The target is the acetoin utilization protein AcuB from Gammaproteobacteria, or possibly one domain of it.

Target sequence: MIVANIMTKKVHTVAPEEKLSELRAIFSQVNYRHLLVEENDKLIGVVSDRDVLAHLSPFIDTGSERASDRSLLELRVREIMSNKLVTIDSGTLIDSASILLLENHISCLPVVDAEMAIEGVISWKDILQYHVYGVDTTLQGSPF

Its site combines helical hydrophobic residues (I99, L102, W124, L128), loop residues including H105 and I106, and charged groups such as R33, R50 and D51. The binder, a 64-residue minibinder, meets it with an N-terminal loop and two helices.

Starting binder: HSSDDSSFYYSIYSEEYEIIAKKILTALRLIRKARRKGDEEAVRKLREILKALIIGLILFEDQQ

Predicted starting complex, target first:
Amino acid sequence: MIVANIMTKKVHTVAPEEKLSELRAIFSQVNYRHLLVEENDKLIGVVSDRDVLAHLSPFIDTGSERASDRSLLELRVREIMSNKLVTIDSGTLIDSASILLLENHISCLPVVDAEMAIEGVISWKDILQYHVYGVDTTLQGSPF
Amino acid sequence: HSSDDSSFYYSIYSEEYEIIAKKILTALRLIRKARRKGDEEAVRKLREILKALIIGLILFEDQQ
């Protein structure tokens, strides 16, 4: 079976010039933990909710907040995203995608065409659903 | 162990992760071997093990 049959096709993307405050707001409203970074219709990076949290002070929006804590919200996605991309095409075997996730110590794989245009994303949750239900049960609304 | 990565996209490394990951890799290899032999009972049993391992990995990731 190939990743095209099980991948999440509705992928939320952000621009590299968007701010961490915007990413924090997005992640507060959704269940998925990664955003793909897109510029000029091409994948250029990946950022996670953990990446956002790692760059923010625990004092933001508290009585102990300082001006230096607030300035972290102005960081741009380009400054914190991963540029070291592991990508696959939609014809990749599911087992090959599983191996790539494990060998690269990553939690999702962007699925792109030859021009790096985003076609989807695959995670362990997609792979689990395949092993539990097969390909016919993948109509769930989660992007990851 | 590999070098640390500051991105959480690439920083899911620990002894616990490595143990689960090696078991998943082993299960995938054994499933491929069983399919080549036409051993459908072994494939079914190994897929149950693989599902349990993947659930464990998802739970580990969610705690990070």

All structures and binding changes here come from a computer model's assessment of predicted interfaces, not from measurements.

## Positions 8 and 21

What does F8->L/A21->L do to the starting design? The pair is strongly disfavored by the calculation. Originally, loop residue F8 lies against target R50, D51 and A54, and A21 in helix 1 touches target L102. The variant has no reliable pose, so neither leucine can be singled out.

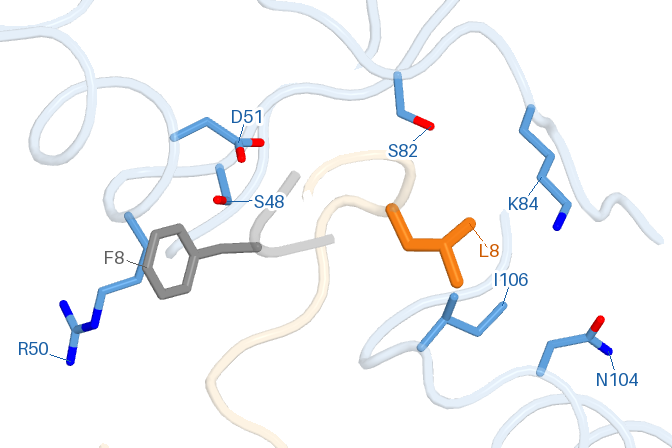
F8->L, laid onto the earlier pose near R50 and D51, with the old side chain gray, the new one orange and target residues blue. These views use one predicted model apiece and draw its polar contacts as dashes; the text counts only contacts that most of the models share.

## Positions 10 and 54

How does Y10->W/I54->Y fare? It is predicted to bind far more weakly. Y10 rests on target S82, K84 and I106, while I54 in helix 2 meets target W124 and L128. Either larger ring might crowd the interface, but the model finds no dependable arrangement to confirm this.

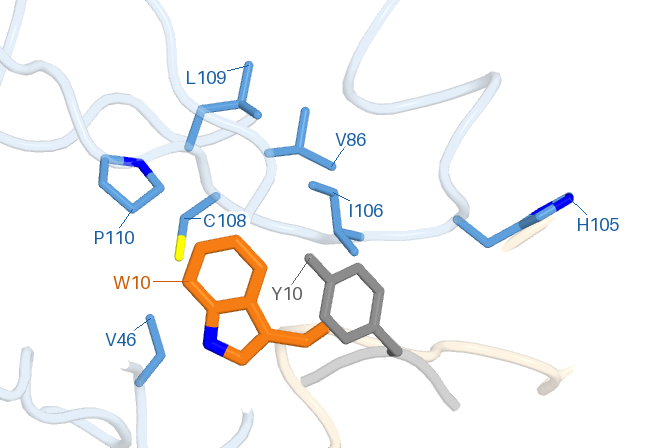
Y10->W beside target V86, I106 and C108.

## Position 57

Does L57->V matter? It is predicted to be harmless. Valine keeps leucine's contact with target W124, suggesting that a smaller hydrophobic group suffices here in helix 2. Binder F8 loses its hold on target D51 at no evident cost. The starting design remains the running best.

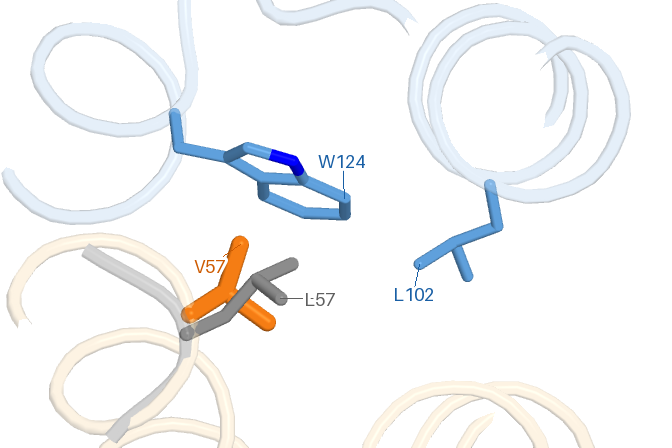
L57->V near target L102 and W124.

## Positions 50 and 62

What comes of L50->Q/D62->Q in helix 2? The design is about level by the score and is not kept. Glutamine 50 lies against target H131, as leucine does, and adds a hydrogen bond. Neutral Q62 gives up the salt bridge to target R33, while binder R47 gains one to target D95. Gains and losses may cancel.

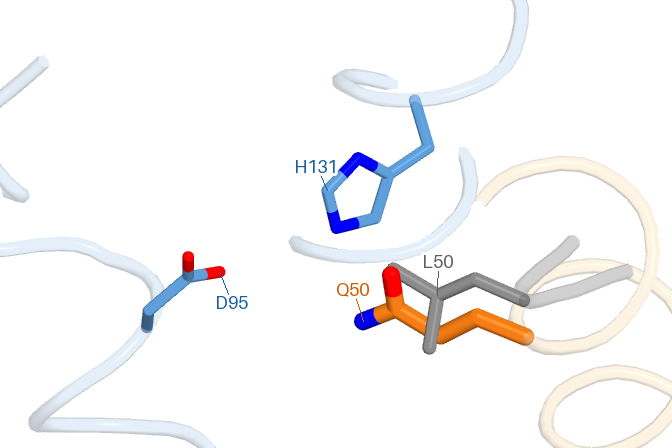
L50->Q with target D95 and H131.

## Positions 25 and 54

And L25->P/I54->V? This design badly underperforms in silico, with no trustworthy pose. Binder L25 normally covers target I99 and L102, and I54 covers target W124 and L128. Proline probably disrupts helix 1, though the shorter valine may also contribute.

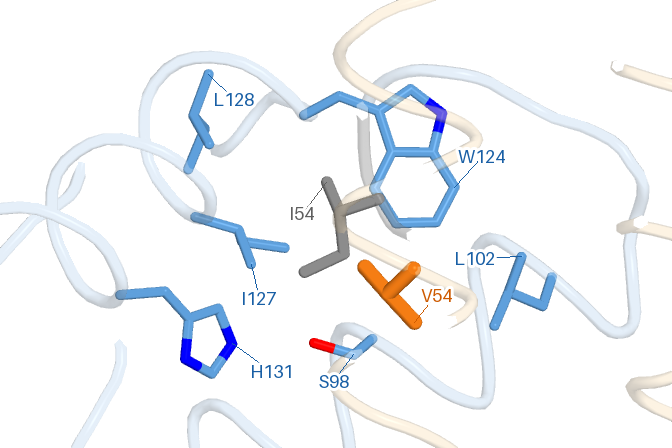
I54->V among target W124, I127 and L128.

## Position 50

What happens with L50->G alone? It is predicted to be very harmful, and the binder's placement becomes uncertain. Glycine removes the side chain that meets target H131 and tends to destabilize helices; either effect could be responsible.

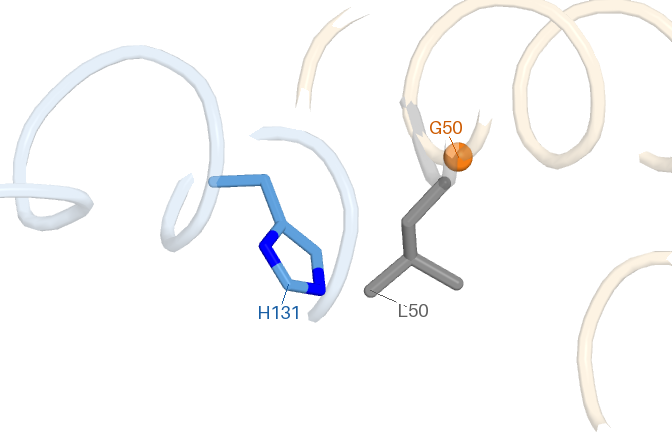
L50->G opposite target H131.

## Positions 8 and 13

How is F8->G/Y13->I judged? It is favored by the calculation and becomes the running best. G8 loses the ring's packing, but its backbone hydrogen-bonds to target H34 and R50 as well as D51. I13 retains the contact with target H105. Nearby, binder Y9 reaches target L85 and shifts its hydrogen bond from the backbone of C108 to that of V86, while binder Y10's backbone bonds to target R50. A more flexible loop may settle closer, though the two mutations are not tested separately.

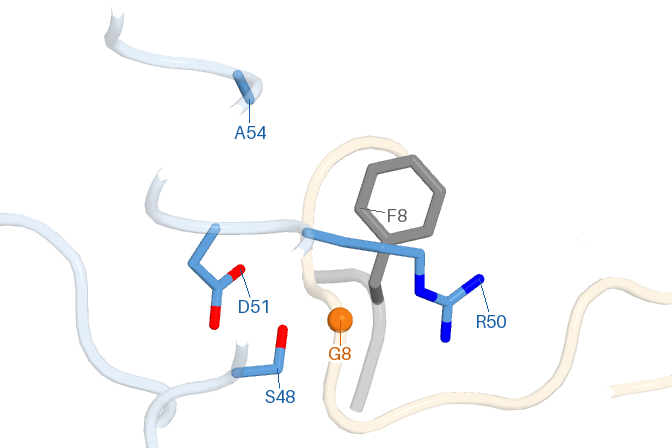
F8->G near target R50, D51 and A54.

## Positions 18 and 54

What is the effect of E18->S/I54->L? Predicted binding is essentially unchanged, so the running best stays. E18 in helix 1 only grazes target H105, and serine makes no lasting contact. L54 keeps target W124 and L128 and also reaches H131, consistent with either aliphatic side chain suiting this patch.

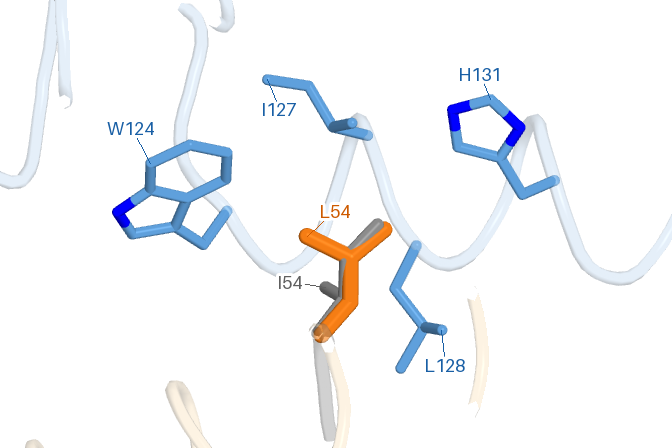
I54->L against target W124, L128 and H131.

## Positions 5 and 24

Where does D5->Y/I24->A leave the design? It outperforms the running best in silico, and both mutations carry forward. Loop position 5 has no stable target contact before or after. A24 still touches target L102, and binder L28 now lies against target D95, S98 and I99. The smaller alanine may let helix 1 approach more closely, but Y5 could also play a part.

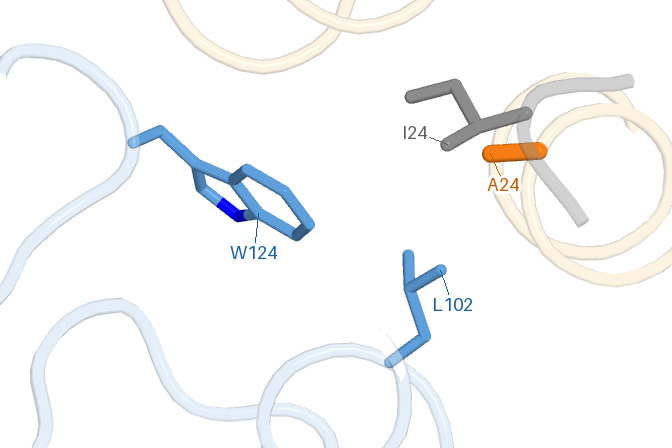
I24->A near target L102 and W124.

## Positions 4 and 61

What about D4->E/E61->K? The result is far inferior by the score. Loop position 4 stays clear of the target. E61 in helix 2 touches target S107 and bonds through its backbone to R33; lysine loses these contacts and puts a positive charge near target R50. Repulsion is a likely explanation, although this mutation is not isolated.

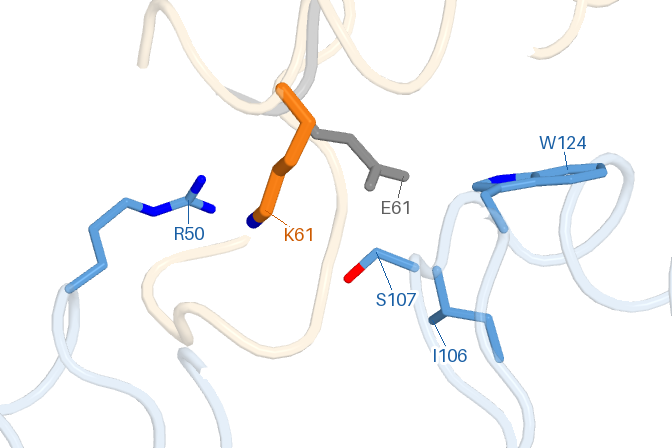
E61->K near target R50 and S107.

## Positions 21 and 57

How does the model treat A21->V/L57->D? It predicts much weaker binding and settles on no convincing pose. In the running best, A21 just brushes target L102, and L57 rests on target W124. A charged aspartate plausibly suits that ring poorly, whereas hydrophobic valine is tolerated at 57. The added bulk at 21 may also matter.

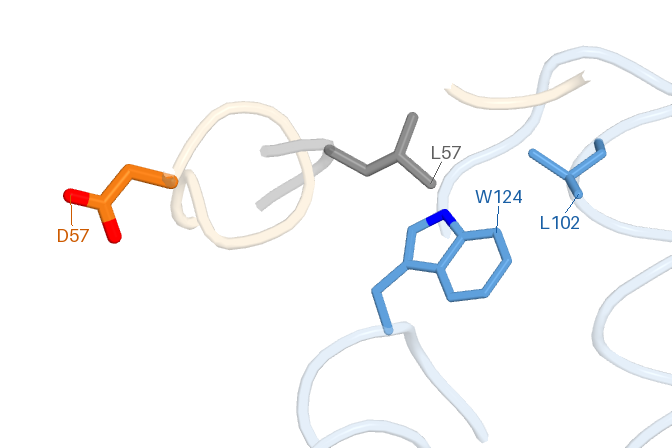
L57->D, laid onto the earlier pose beside target L102 and W124.

## Position 4

Does D4->M change anything? The calculation is indifferent, and the mutation is left behind. Neither aspartate nor methionine holds a contact with the target from this end of the loop.

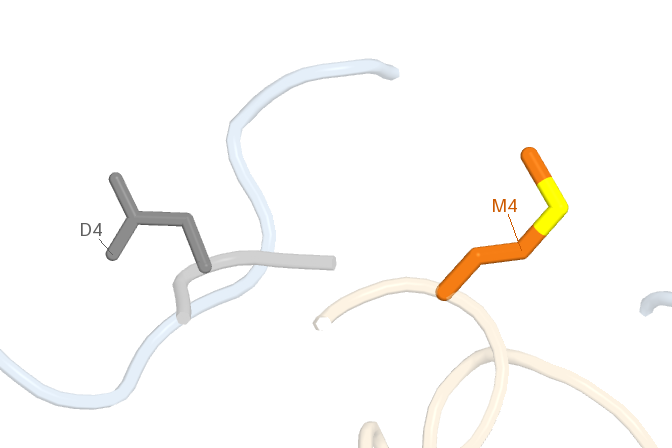
D4->M, with the old binder laid onto the new pose and no target residue close enough to draw.

## Position 11

What does S11->V bring? It is predicted to bind more tightly and becomes the running best. This loop position keeps its backbone-to-backbone hydrogen bond with target H105, and valine adds packing against H105 and I106. Because the mutation comes alone, the gain is its own, probably from placing nonpolar surface beside an existing bond.

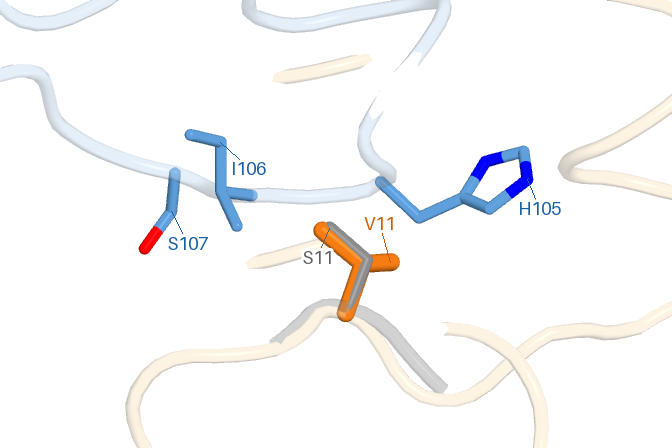
S11->V alongside target H105, I106 and S107.

## Position 50 again

How does L50->I compare? It is heavily disfavored by the calculation. Isoleucine still touches target H131, but binder Y10 and I12 lose target R50, and other contacts rearrange. These shifts do not clearly explain so large a drop. Since glutamine is tolerated and glycine is not, the position may need a helix-friendly side chain without branching next to the backbone.

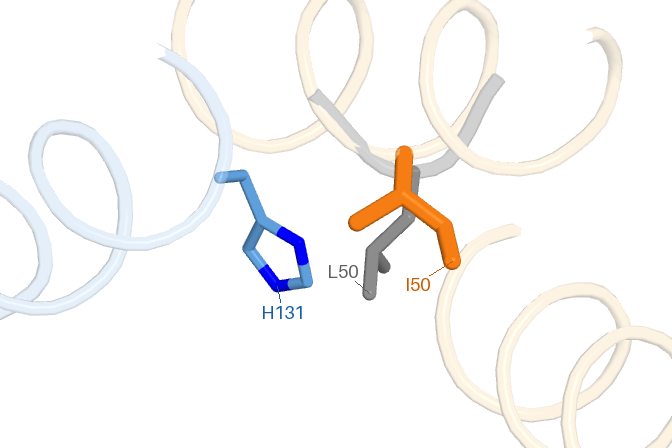
L50->I next to target H131.

## Position 7

Does S7->G make a difference? It is predicted to be neutral and is not adopted. The loop loses serine's hydrogen bond to target S82, and glycine only skims target D51. Binder Y10 and I12 again release target R50, while binder Q64's backbone picks it up. The serine's bond appears dispensable.

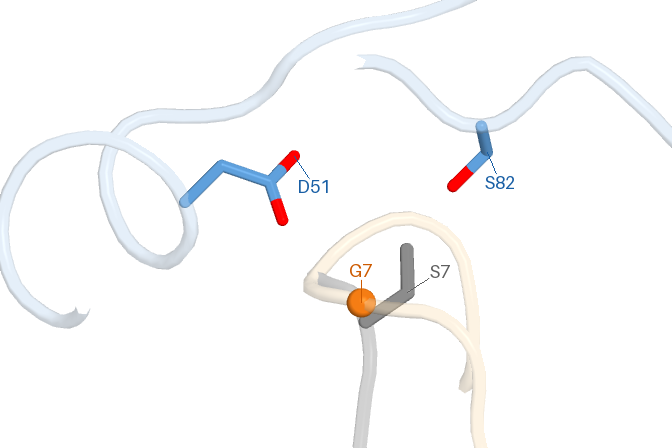
S7->G near target D51 and S82.

## Position 9

What follows from Y9->K? It underperforms in silico. Tyrosine nestles among target V46, S82, L85, I106 and C108 and hydrogen-bonds to the backbone of V86. Lysine offers only a bond to the backbone of target K84. A flexible, charged chain seems a poor substitute for a ring in this largely nonpolar pocket.

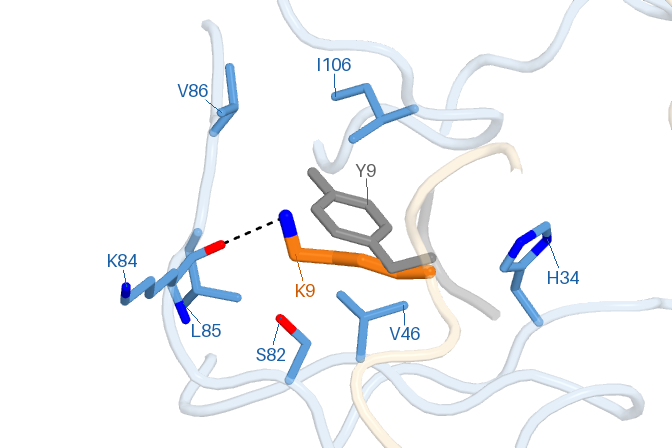
Y9->K among target V46, K84, L85 and I106.

## The overall best

The best design carries D5->Y/F8->G/S11->V/Y13->I/I24->A. It is far superior to the start by the score, and its interface is predicted with confidence.

Final binder: HSSDYSSGYYVIISEEYEIIAKKALTALRLIRKARRKGDEEAVRKLREILKALIIGLILFEDQQ

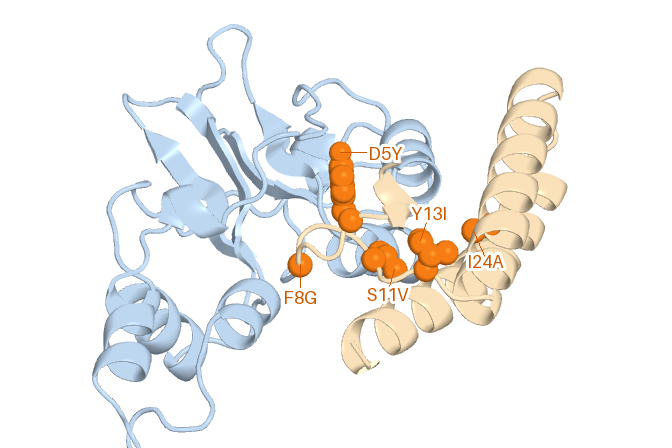
The final complex, with the target pale blue, the binder pale orange and side chains that differ from the start as orange spheres.

## What the target wants

In the binder's loop, the predictions favor tyrosine at 9 for the pocket around target V46 and I106, and valine at 11 against target H105 and I106. Glycine at 8, introduced with isoleucine at 13, allows backbone bonding to target D51. Positions 4 and 7 appear permissive.

On helix 1, they favor a hydrophobic face of A24, L25 and L28 over target I99 and L102, with A24's benefit seen only alongside Y5. On helix 2, aliphatic residues at 54, 55, 57 and 58 cover target W124 and L128, while leucine or glutamine at 50 meets target H131.

The predictions argue against glycine or isoleucine at binder position 50 and lysine at 9. Paired mutations also suggest avoiding proline in helix 1, extra bulk at 21, aspartate at 57 and a positive charge at 61, near target R50.